Interviewer: What surface does the binder cover?

Designer: A patch of helices and neighbouring strand on a RelE/StbE family addiction module toxin from Lancefieldella rimae. The binder is a nanobody. Every structure and verdict here comes from prediction, with no affinity measured.

Interviewer: The target sequence is: MTYEIRFTKTARRQIHEITFYLKKLGPAAANRFLENLRNQIKLLESGVIDYGKSHIKELAAVDIHSCLAGKYVLLYRVLDGTIVILSVFHGSQDYAKLFRESPCGV

The starting nanobody, numbered sequentially rather than by an antibody scheme, is: DVQLVESGGGSVQAGGSLRLSCAASGRTSSRNIMAWFRQAPGKEREFVVAIDRFDGSTSYADSVKGRFTISVDNAKDTVYLQMNSLKPEDTAVYYCAADPFDLPDEDFYSYWGLGTQVTVSS

Backbone model:
């Protein structure tokens, strides 16, 4: 089964901000982030890999899934043939706390 | 996995109008953002306009605001660029581009058309 992929306003803003930040460090860093992100989105769309719910209890309790795109974590929900990418965080961040405290753009 | 085909280019007199089309096909998740860029002879390729296909939000380069309008027909997978009040400095090859994300510059867009020539005579 293939999935439709959608992004919240929050996730789109985060991707733009991360890309802009990484470009300042060098175009190669930004390109690697985007390549990793695009590849992971293609994998999610294919439905071949089931990453399951987050290992973080607070996120799993509200049916949030997570997967990696390089060093970044994608938080997403699966809804009737659609995957909604909710947020993108660097894996070193306390993203469970940041997600809980973020404005809902879903 | 995305193909983009521009059409509608041609020659017009200054003050005239043209409508460009970009027909898209392939993976929809790879083309949420669709954009037009242009390249005049001897110049760097520059951003013209972009649209987010989901929420319809747009952004325009200052040089074309008020004269150019982007629109999308999602049923036909086609984006249009209506160009009014054309000036000789609008002469360029116009390129359709697409990507999943709204990106800060052209170097990051994944998919590109071959371009269509627009020539504006004085």
């Amino acid at each position: 089964m293939t999935y439709e992929i959608r992004f919240t306003k929050t996730a789109r803003r985060q991707i733009h901000e991360i890309t802009f930040y990484l470009k300042k460090l060098g175009p190669a860093a930004a390109n690697r982030f985007l390549e990793n992100l695009r590849n992971q989105i293609k994998l999610l769309e294919s439905g071949v890999i089931d990453y399951g719910k987050s290992h973080i209890k607070e996120l799993a309790a509200v049916d949030i899934h997570s997967c990696l795109a390089g060093k970044y974590v994608l938080l997403y929900r699966v809804l009737d043939g659609t995957i909604v990418i909710l947020s993108v965080f660097h894996g070193s961040q306390d993203y469970a706390k940041l997600f809980r405290e973020s404005p809902c753009g879903v | 996995d995305v193909q983009l085909v521009e059409s509608g280019g041609g020659s017009v007199q200054a003050g005239g109008s043209l409508r460009l089309s970009c027909a898209a096909s392939g993976r929809t998740s790879s083309r949420n953002i669709m954009a037009w860029f242009r390249q005049a002879p001897g110049k760097e390729r520059e951003f013209v306009v972009a649209i987010d296909r989901f929420d319809g939000s747009t952004s325009y380069a200052d040089s074309v605001k008020g004269r150019f309008t982007i629109s999308v027909d999602n049923a036909k997978d086609t984006v249009y660029l209506q160009m009014n009040s054309l000036k000789p400095e609008d002469t360029a090859v116009y390129y359709c581009a697409a990507d999943p994300f709204d990106l800060p510059d052209e170097d990051f867009y994944s998919y590109w058309g071959l371009g269509t020539q627009v020539t504006v005579s004085s």

With that as the baseline, what does p.Ser29Phe do in the binder's CDR1?

Designer: Ser29 lies against target Ile5 and hydrogen-bonds to Glu45. The predicted effect is negative. No reliable binding pose emerges, perhaps because phenylalanine adds bulk and lacks the hydroxyl.

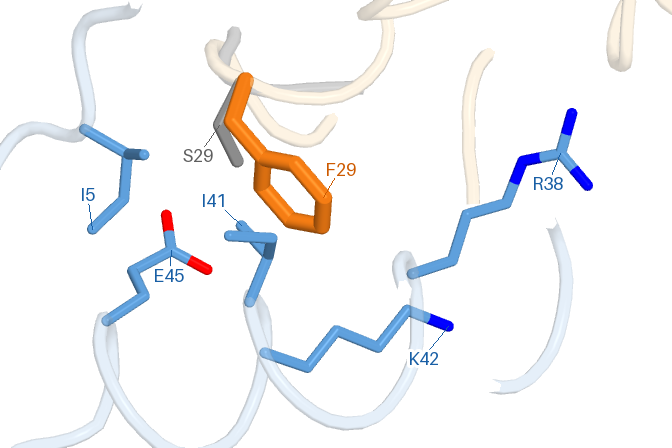
The p.Ser29Phe edit near target Ile5, Ile41 and Glu45, with the old side chain gray, the new one orange and target residues blue. Here and below, any dashes link polar atoms that lie close in one sampled model; the text goes by what most predictions agree on, which may be fewer bonds.

Interviewer: What about p.Ser29Asp + p.Phe54Leu + p.Tyr111Ile?

Designer: Besides Ser29, this replaces CDR2's Phe54, which rests on target Arg6, and CDR3's Tyr111, which grazes target Lys42. The variant ranks lower. Its placement is uncertain; aspartate might repel target Glu45, but the edits aren't separated.

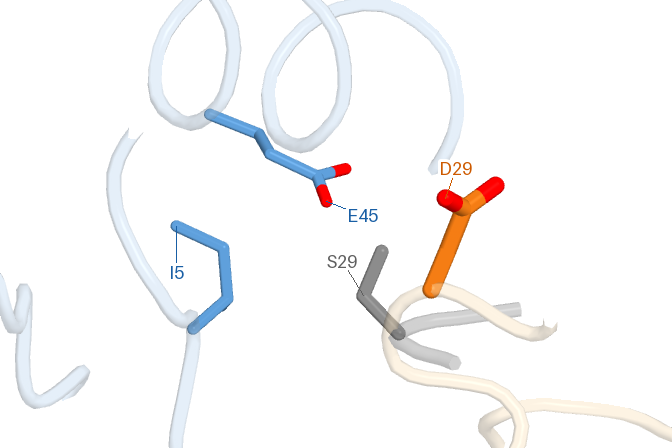
The p.Ser29Asp edit overlaid on the baseline pose, with target Ile5 and Glu45.

Interviewer: And p.Asn32His + p.Phe54Leu + p.Asp99Glu?

Designer: Phe54 changes alongside CDR1's Asn32, which brushes target Arg12, and CDR3's Asp99, which forms a salt bridge with target Arg38. It is a predicted loss, without a dependable pose. Glutamate keeps the charge, though its extra length may misalign that bridge.

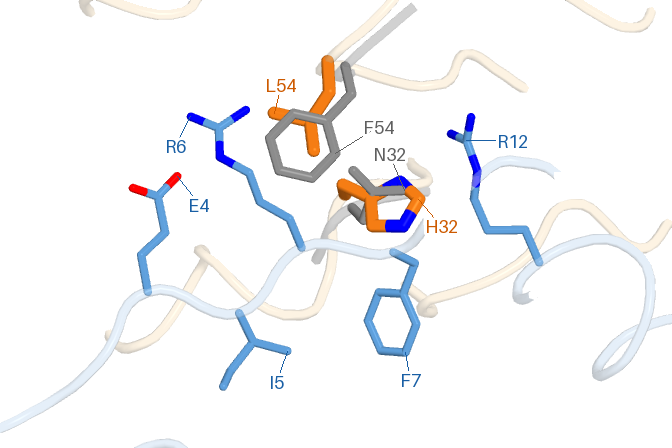
The p.Asn32His + p.Phe54Leu edits overlaid on the baseline pose, near target Glu4, Arg6 and Arg12.

Interviewer: How does p.Phe54Ser fare alone?

Designer: It removes the ring lying against target Arg6, and gives a poorer predicted binder. The pose is unresolved, but serine is probably too small and polar to cover that strand.

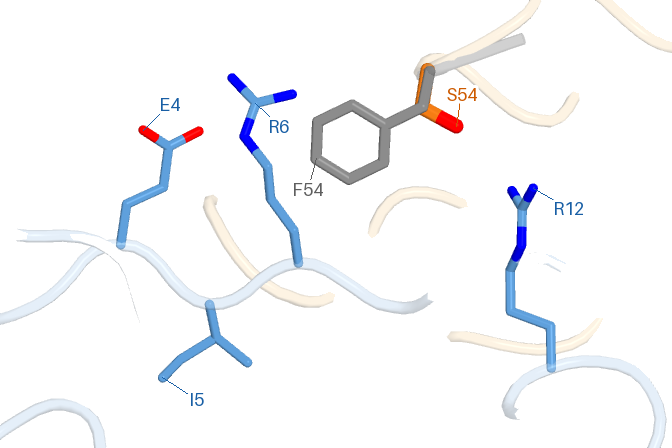
The p.Phe54Ser edit overlaid on the baseline pose, beside target Glu4 and Arg6.

Interviewer: What happens with p.Phe54Leu + p.Asp107Glu?

Designer: Phe54 sits on target Arg6, while CDR3's Asp107 just reaches target Asn31. The ranking is essentially unchanged, so the baseline stays. Leu54 settles against target Glu4, Glu107 skims target Lys23, Pro27 and Asn31, and binder Pro104 picks up target His16. Leucine seems tolerated, which suggests that the earlier losses involving it come from the accompanying edits.

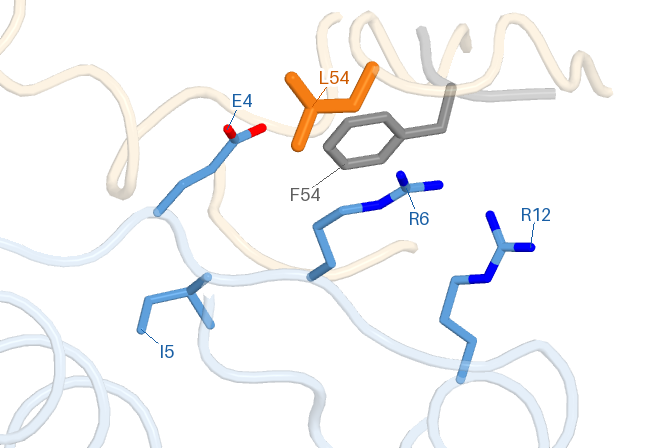
The p.Phe54Leu edit with target Glu4, Ile5, Arg6 and Arg12.

Interviewer: And p.Asp107Leu?

Designer: This swaps the acid near target Asn31 for a hydrophobic side chain. The variant is expected to be a weaker binder and cannot be placed reliably. That faint contact explains little, though negative charge may matter with target Lys23 nearby.

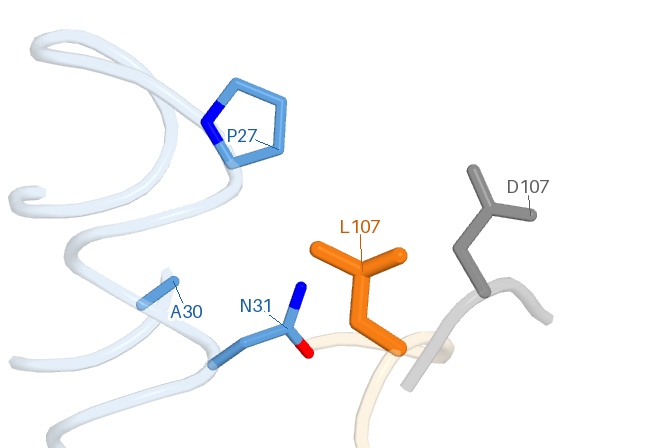
The p.Asp107Leu edit overlaid on the baseline pose, near target Pro27, Ala30 and Asn31.

Interviewer: What does p.Phe108Trp do?

Designer: Phe108 in CDR3 nestles among target Thr19, Lys23, Ala30, Asn31 and Leu34, with a backbone hydrogen bond to Arg38. Tryptophan ranks lower. No trustworthy pose results, and the larger ring plausibly overfills this space between helices.

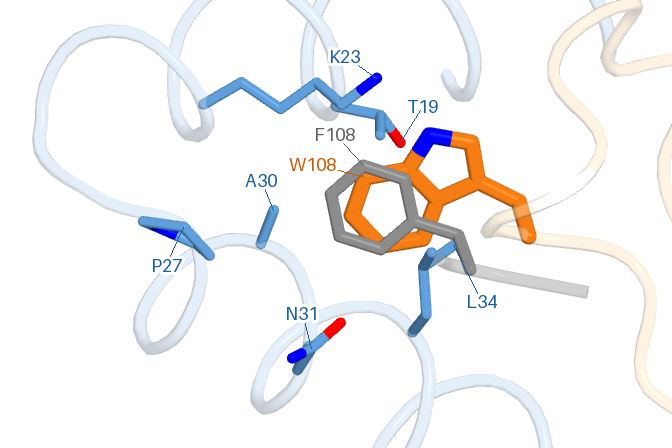
The p.Phe108Trp edit among target Thr19, Lys23, Ala30, Asn31 and Leu34.

Interviewer: How about p.Asn32Gln + p.Phe54Leu + p.Pro100Ile?

Designer: Asn32 and CDR3's Pro100 only graze target Arg12 and Arg38 respectively, and Phe54 rests on target Arg6. This is a predicted gain, and all three edits enter the baseline.

Ile100 fits against target Phe7, Arg38 and Ile41, Leu54 meets target Glu4, and Gln32 lightly touches target Ile5, Phe7 and Arg12. Elsewhere, binder Asp102 gains a salt bridge to target Arg12, and binder Leu103 reaches target His16. Binder Arg27 and Pro104 lose their packing against target Glu45 and Thr19 respectively. Isoleucine covering a hydrophobic patch is a plausible explanation, but no variant isolates it.

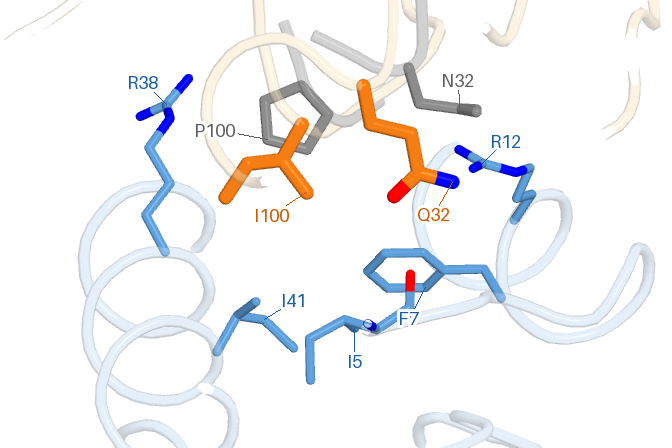
The p.Pro100Ile + p.Asn32Gln edits with target Ile5, Phe7, Arg12, Arg38 and Ile41.

Interviewer: From that baseline, what does p.Arg27Ser + p.Ile33Leu do?

Designer: Both are in CDR1. Arg27 leans on target Lys42 and pairs with Glu45, while Ile33 brushes target Arg12. The predicted loss is large, leaving no credible pose. Losing the salt bridge could contribute, as could a loop reshaped by leucine.

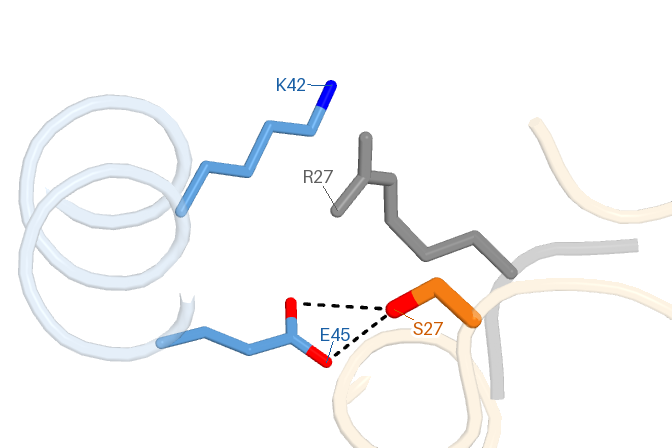
The p.Arg27Ser edit beside target Lys42 and Glu45.

Interviewer: And p.Arg27Phe + p.Asp105Met?

Designer: Arg27 bridges to target Glu45, and CDR3's Asp105 to target Lys23. The variant is a poorer predicted binder. Its geometry is uncertain, but neither replacement can form a salt bridge, which may be the cost.

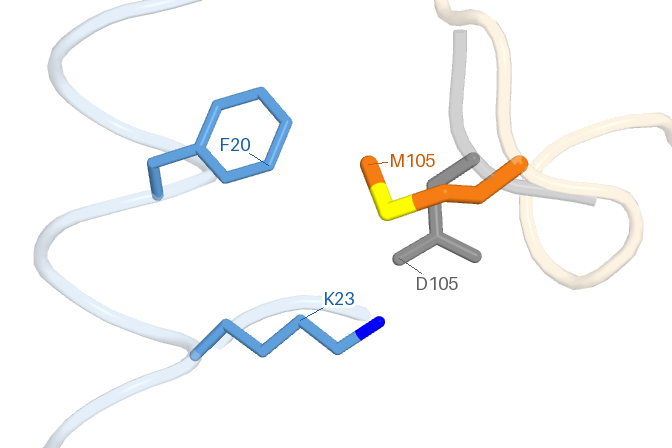
The p.Asp105Met edit near target Phe20 and Lys23.

Interviewer: What about p.Asp99Phe + p.Leu103Thr + p.Phe108Lys, all in CDR3?

Designer: Asp99 pairs with target Arg38, Leu103 lies on target His16 and Leu34, and Phe108 sits between the target's helices. The predicted effect is strongly negative, with no convincing pose. The edits remove an acid and hydrophobic bulk while adding positive charge near a basic surface; any of these could hurt.

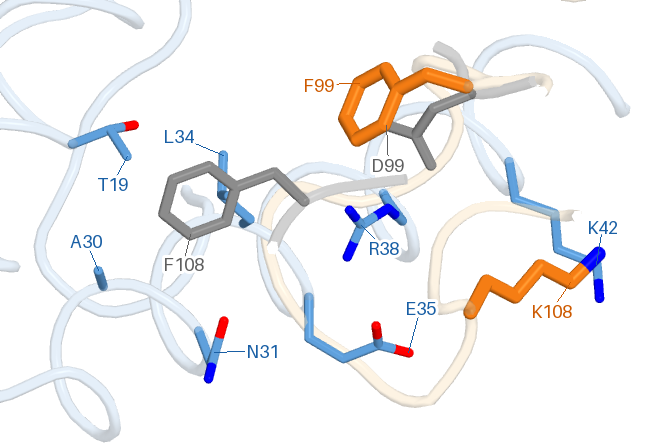
The p.Phe108Lys + p.Asp99Phe edits overlaid on the baseline pose, with target Thr19, Leu34 and Arg38.

Interviewer: How does p.Leu54Ser + p.Ile100Ala compare?

Designer: Leu54 contacts target Glu4, and Ile100 covers target Phe7, Arg38 and Ile41. The variant ranks far lower and lacks a reliable placement. Both side chains shrink, probably sacrificing packing. Serine at 54 is already unfavorable alone, so alanine's share is unknown.

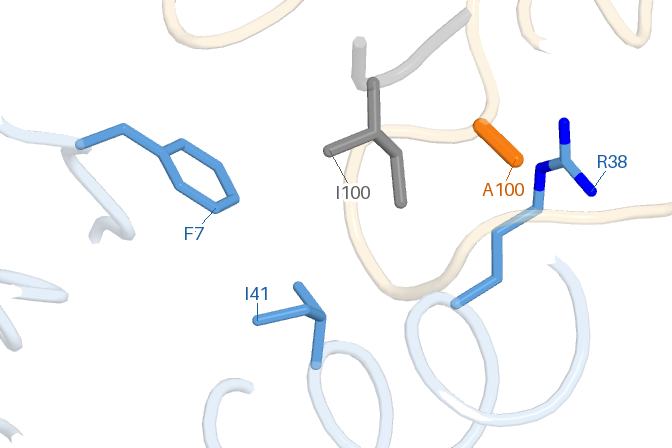
The p.Ile100Ala edit overlaid on the baseline pose, with target Phe7, Arg38 and Ile41.

Interviewer: And p.Phe101Tyr + p.Leu103Phe?

Designer: CDR3's Phe101 is surrounded by target Phe7, Ile15, Leu34, Leu37 and Arg38, and Leu103 adjoins target His16 and Leu34. This is expected to be a much weaker binder. Without a dependable pose, I can only infer that a buried hydroxyl, a bulkier neighbour or both suit this largely nonpolar site badly.

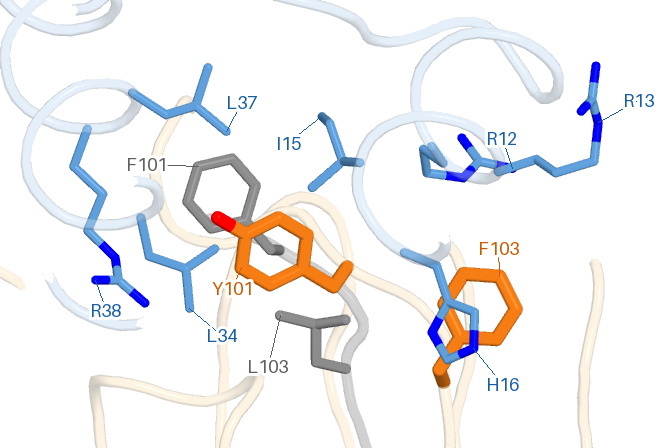
The p.Phe101Tyr + p.Leu103Phe edits among target Ile15, His16, Leu34 and Leu37.

Interviewer: What comes of p.Gln32His + p.Leu54Phe + p.Asp107Lys?

Designer: Gln32 skims target Ile5, Phe7 and Arg12, Leu54 meets target Glu4, and Asp107 grazes target Asn31. A large predicted loss follows, with the pose unresolved. Lysine might repel target Lys23, although histidine at 32 also appears in an earlier losing variant.

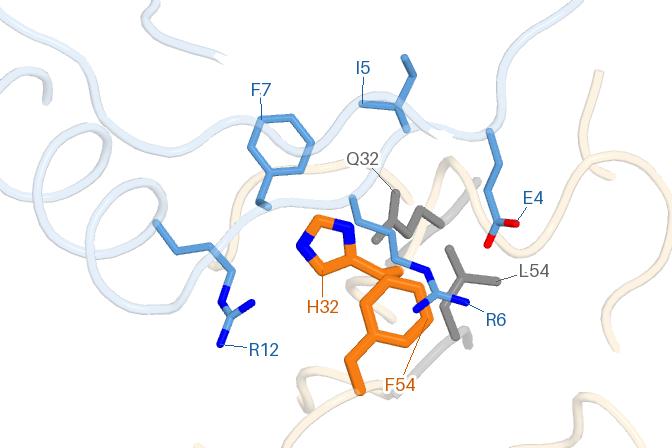
The p.Gln32His + p.Leu54Phe edits near target Glu4, Arg6, Phe7 and Arg12.

Interviewer: What about p.Ile33Val + p.Leu103Val + p.Phe108Val?

Designer: Ile33 hardly reaches target Arg12, whereas Leu103 and Phe108 cover the helical surface around target Leu34. It is a far poorer predicted binder. No clear pose emerges, and valines are probably too short to fill the same space.

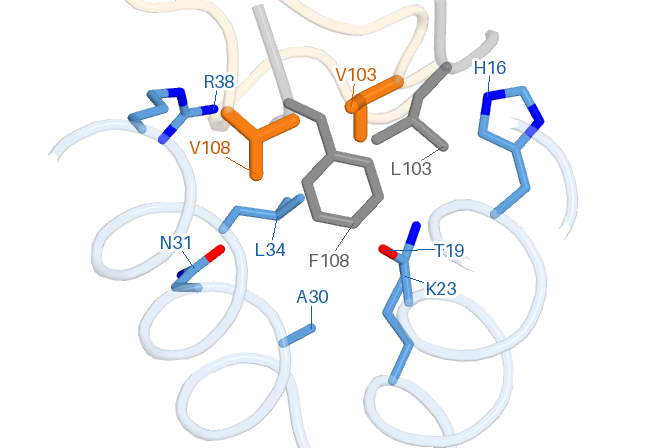
The p.Phe108Val + p.Leu103Val edits with target His16, Thr19, Ala30 and Leu34.

Interviewer: And p.Asp107Glu alone?

Designer: Asp107 has only its glancing contact with target Asn31. The predicted effect is positive, and the edit joins the baseline. Glu107 forms a salt bridge with target Lys23, and binder Ile100 gains a backbone hydrogen bond to target Arg12. The extra methylene likely brings the charge within reach. Paired with p.Phe54Leu in the starting design, this edit makes no such bridge and the ranking holds level, so context seems to matter.

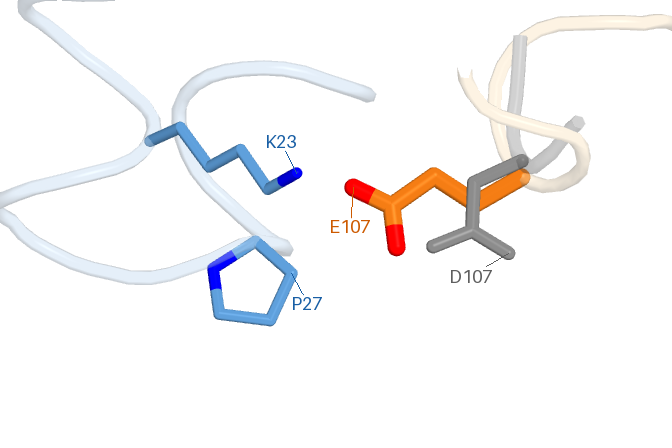
The p.Asp107Glu edit beside target Lys23 and Pro27.

Interviewer: What does p.Arg31Asn + p.Glu106Ala do?

Designer: Neither Arg31 in CDR1 nor Glu106 in CDR3 touches the target consistently. The variant ranks far higher and becomes the baseline. The new residues make no lasting contact either. Binder Ser29 adds a backbone hydrogen bond to target Glu45, and binder Phe108 regains target Asn31. Meanwhile, binder Arg27 loses its bridge to target Glu45, and Ile100 its packing against target Arg38. These contacts don't explain so large a gain; an effect on loop shape is possible.

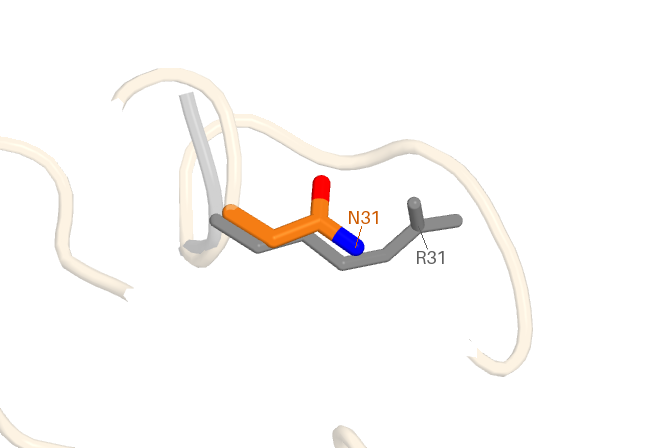
The p.Arg31Asn edit, with no target residue close enough to draw.

Interviewer: Which design is best overall?

Designer: The one carrying p.Arg31Asn + p.Asn32Gln + p.Phe54Leu + p.Pro100Ile + p.Glu106Ala + p.Asp107Glu. It is a far better predicted binder than the start, with moderate confidence in its modelled interface.

Its sequence is: DVQLVESGGGSVQAGGSLRLSCAASGRTSSNQIMAWFRQAPGKEREFVVAIDRLDGSTSYADSVKGRFTISVDNAKDTVYLQMNSLKPEDTAVYYCAADIFDLPDAEFYSYWGLGTQVTVSS

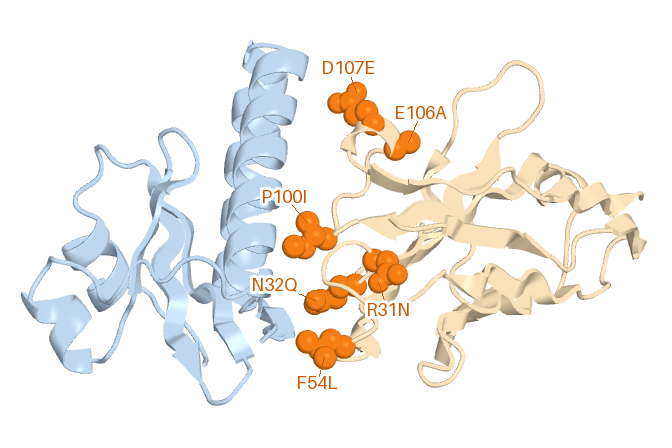
The whole final complex, with the target pale blue, the binder pale orange and side chains that differ from the start as orange spheres.

Interviewer: So what does this target want from a binder?

Designer: The predictions favor a hydrophobic CDR3 centre bordered by acids. Binder Ile100 and Phe101 cover the patch formed by target Phe7, Ile15, Leu34, Leu37 and Ile41, while binder Leu103 and Phe108 extend that coverage across target His16, Thr19 and Ala30.

Around them, binder Asp52 pairs with target Arg12, Asp99 with target Arg38, and Asp105 and Glu107 with target Lys23. Binder Asp102 and Ser110 hydrogen-bond to target His16 and Arg38 respectively. Near the strand, the predictions favor a small hydrogen-bonding serine at binder position 29 and leucine or phenylalanine at 54. Binder Asn31 and Ala106 are favored as a pair, for reasons that remain unclear.

They disfavor phenylalanine at binder position 29, serine at 54, leucine at 107 and tryptophan at 108. Less directly, the combined edits argue against shrinking the hydrophobic centre, making it more polar, or replacing its surrounding acids with nonpolar or positive side chains.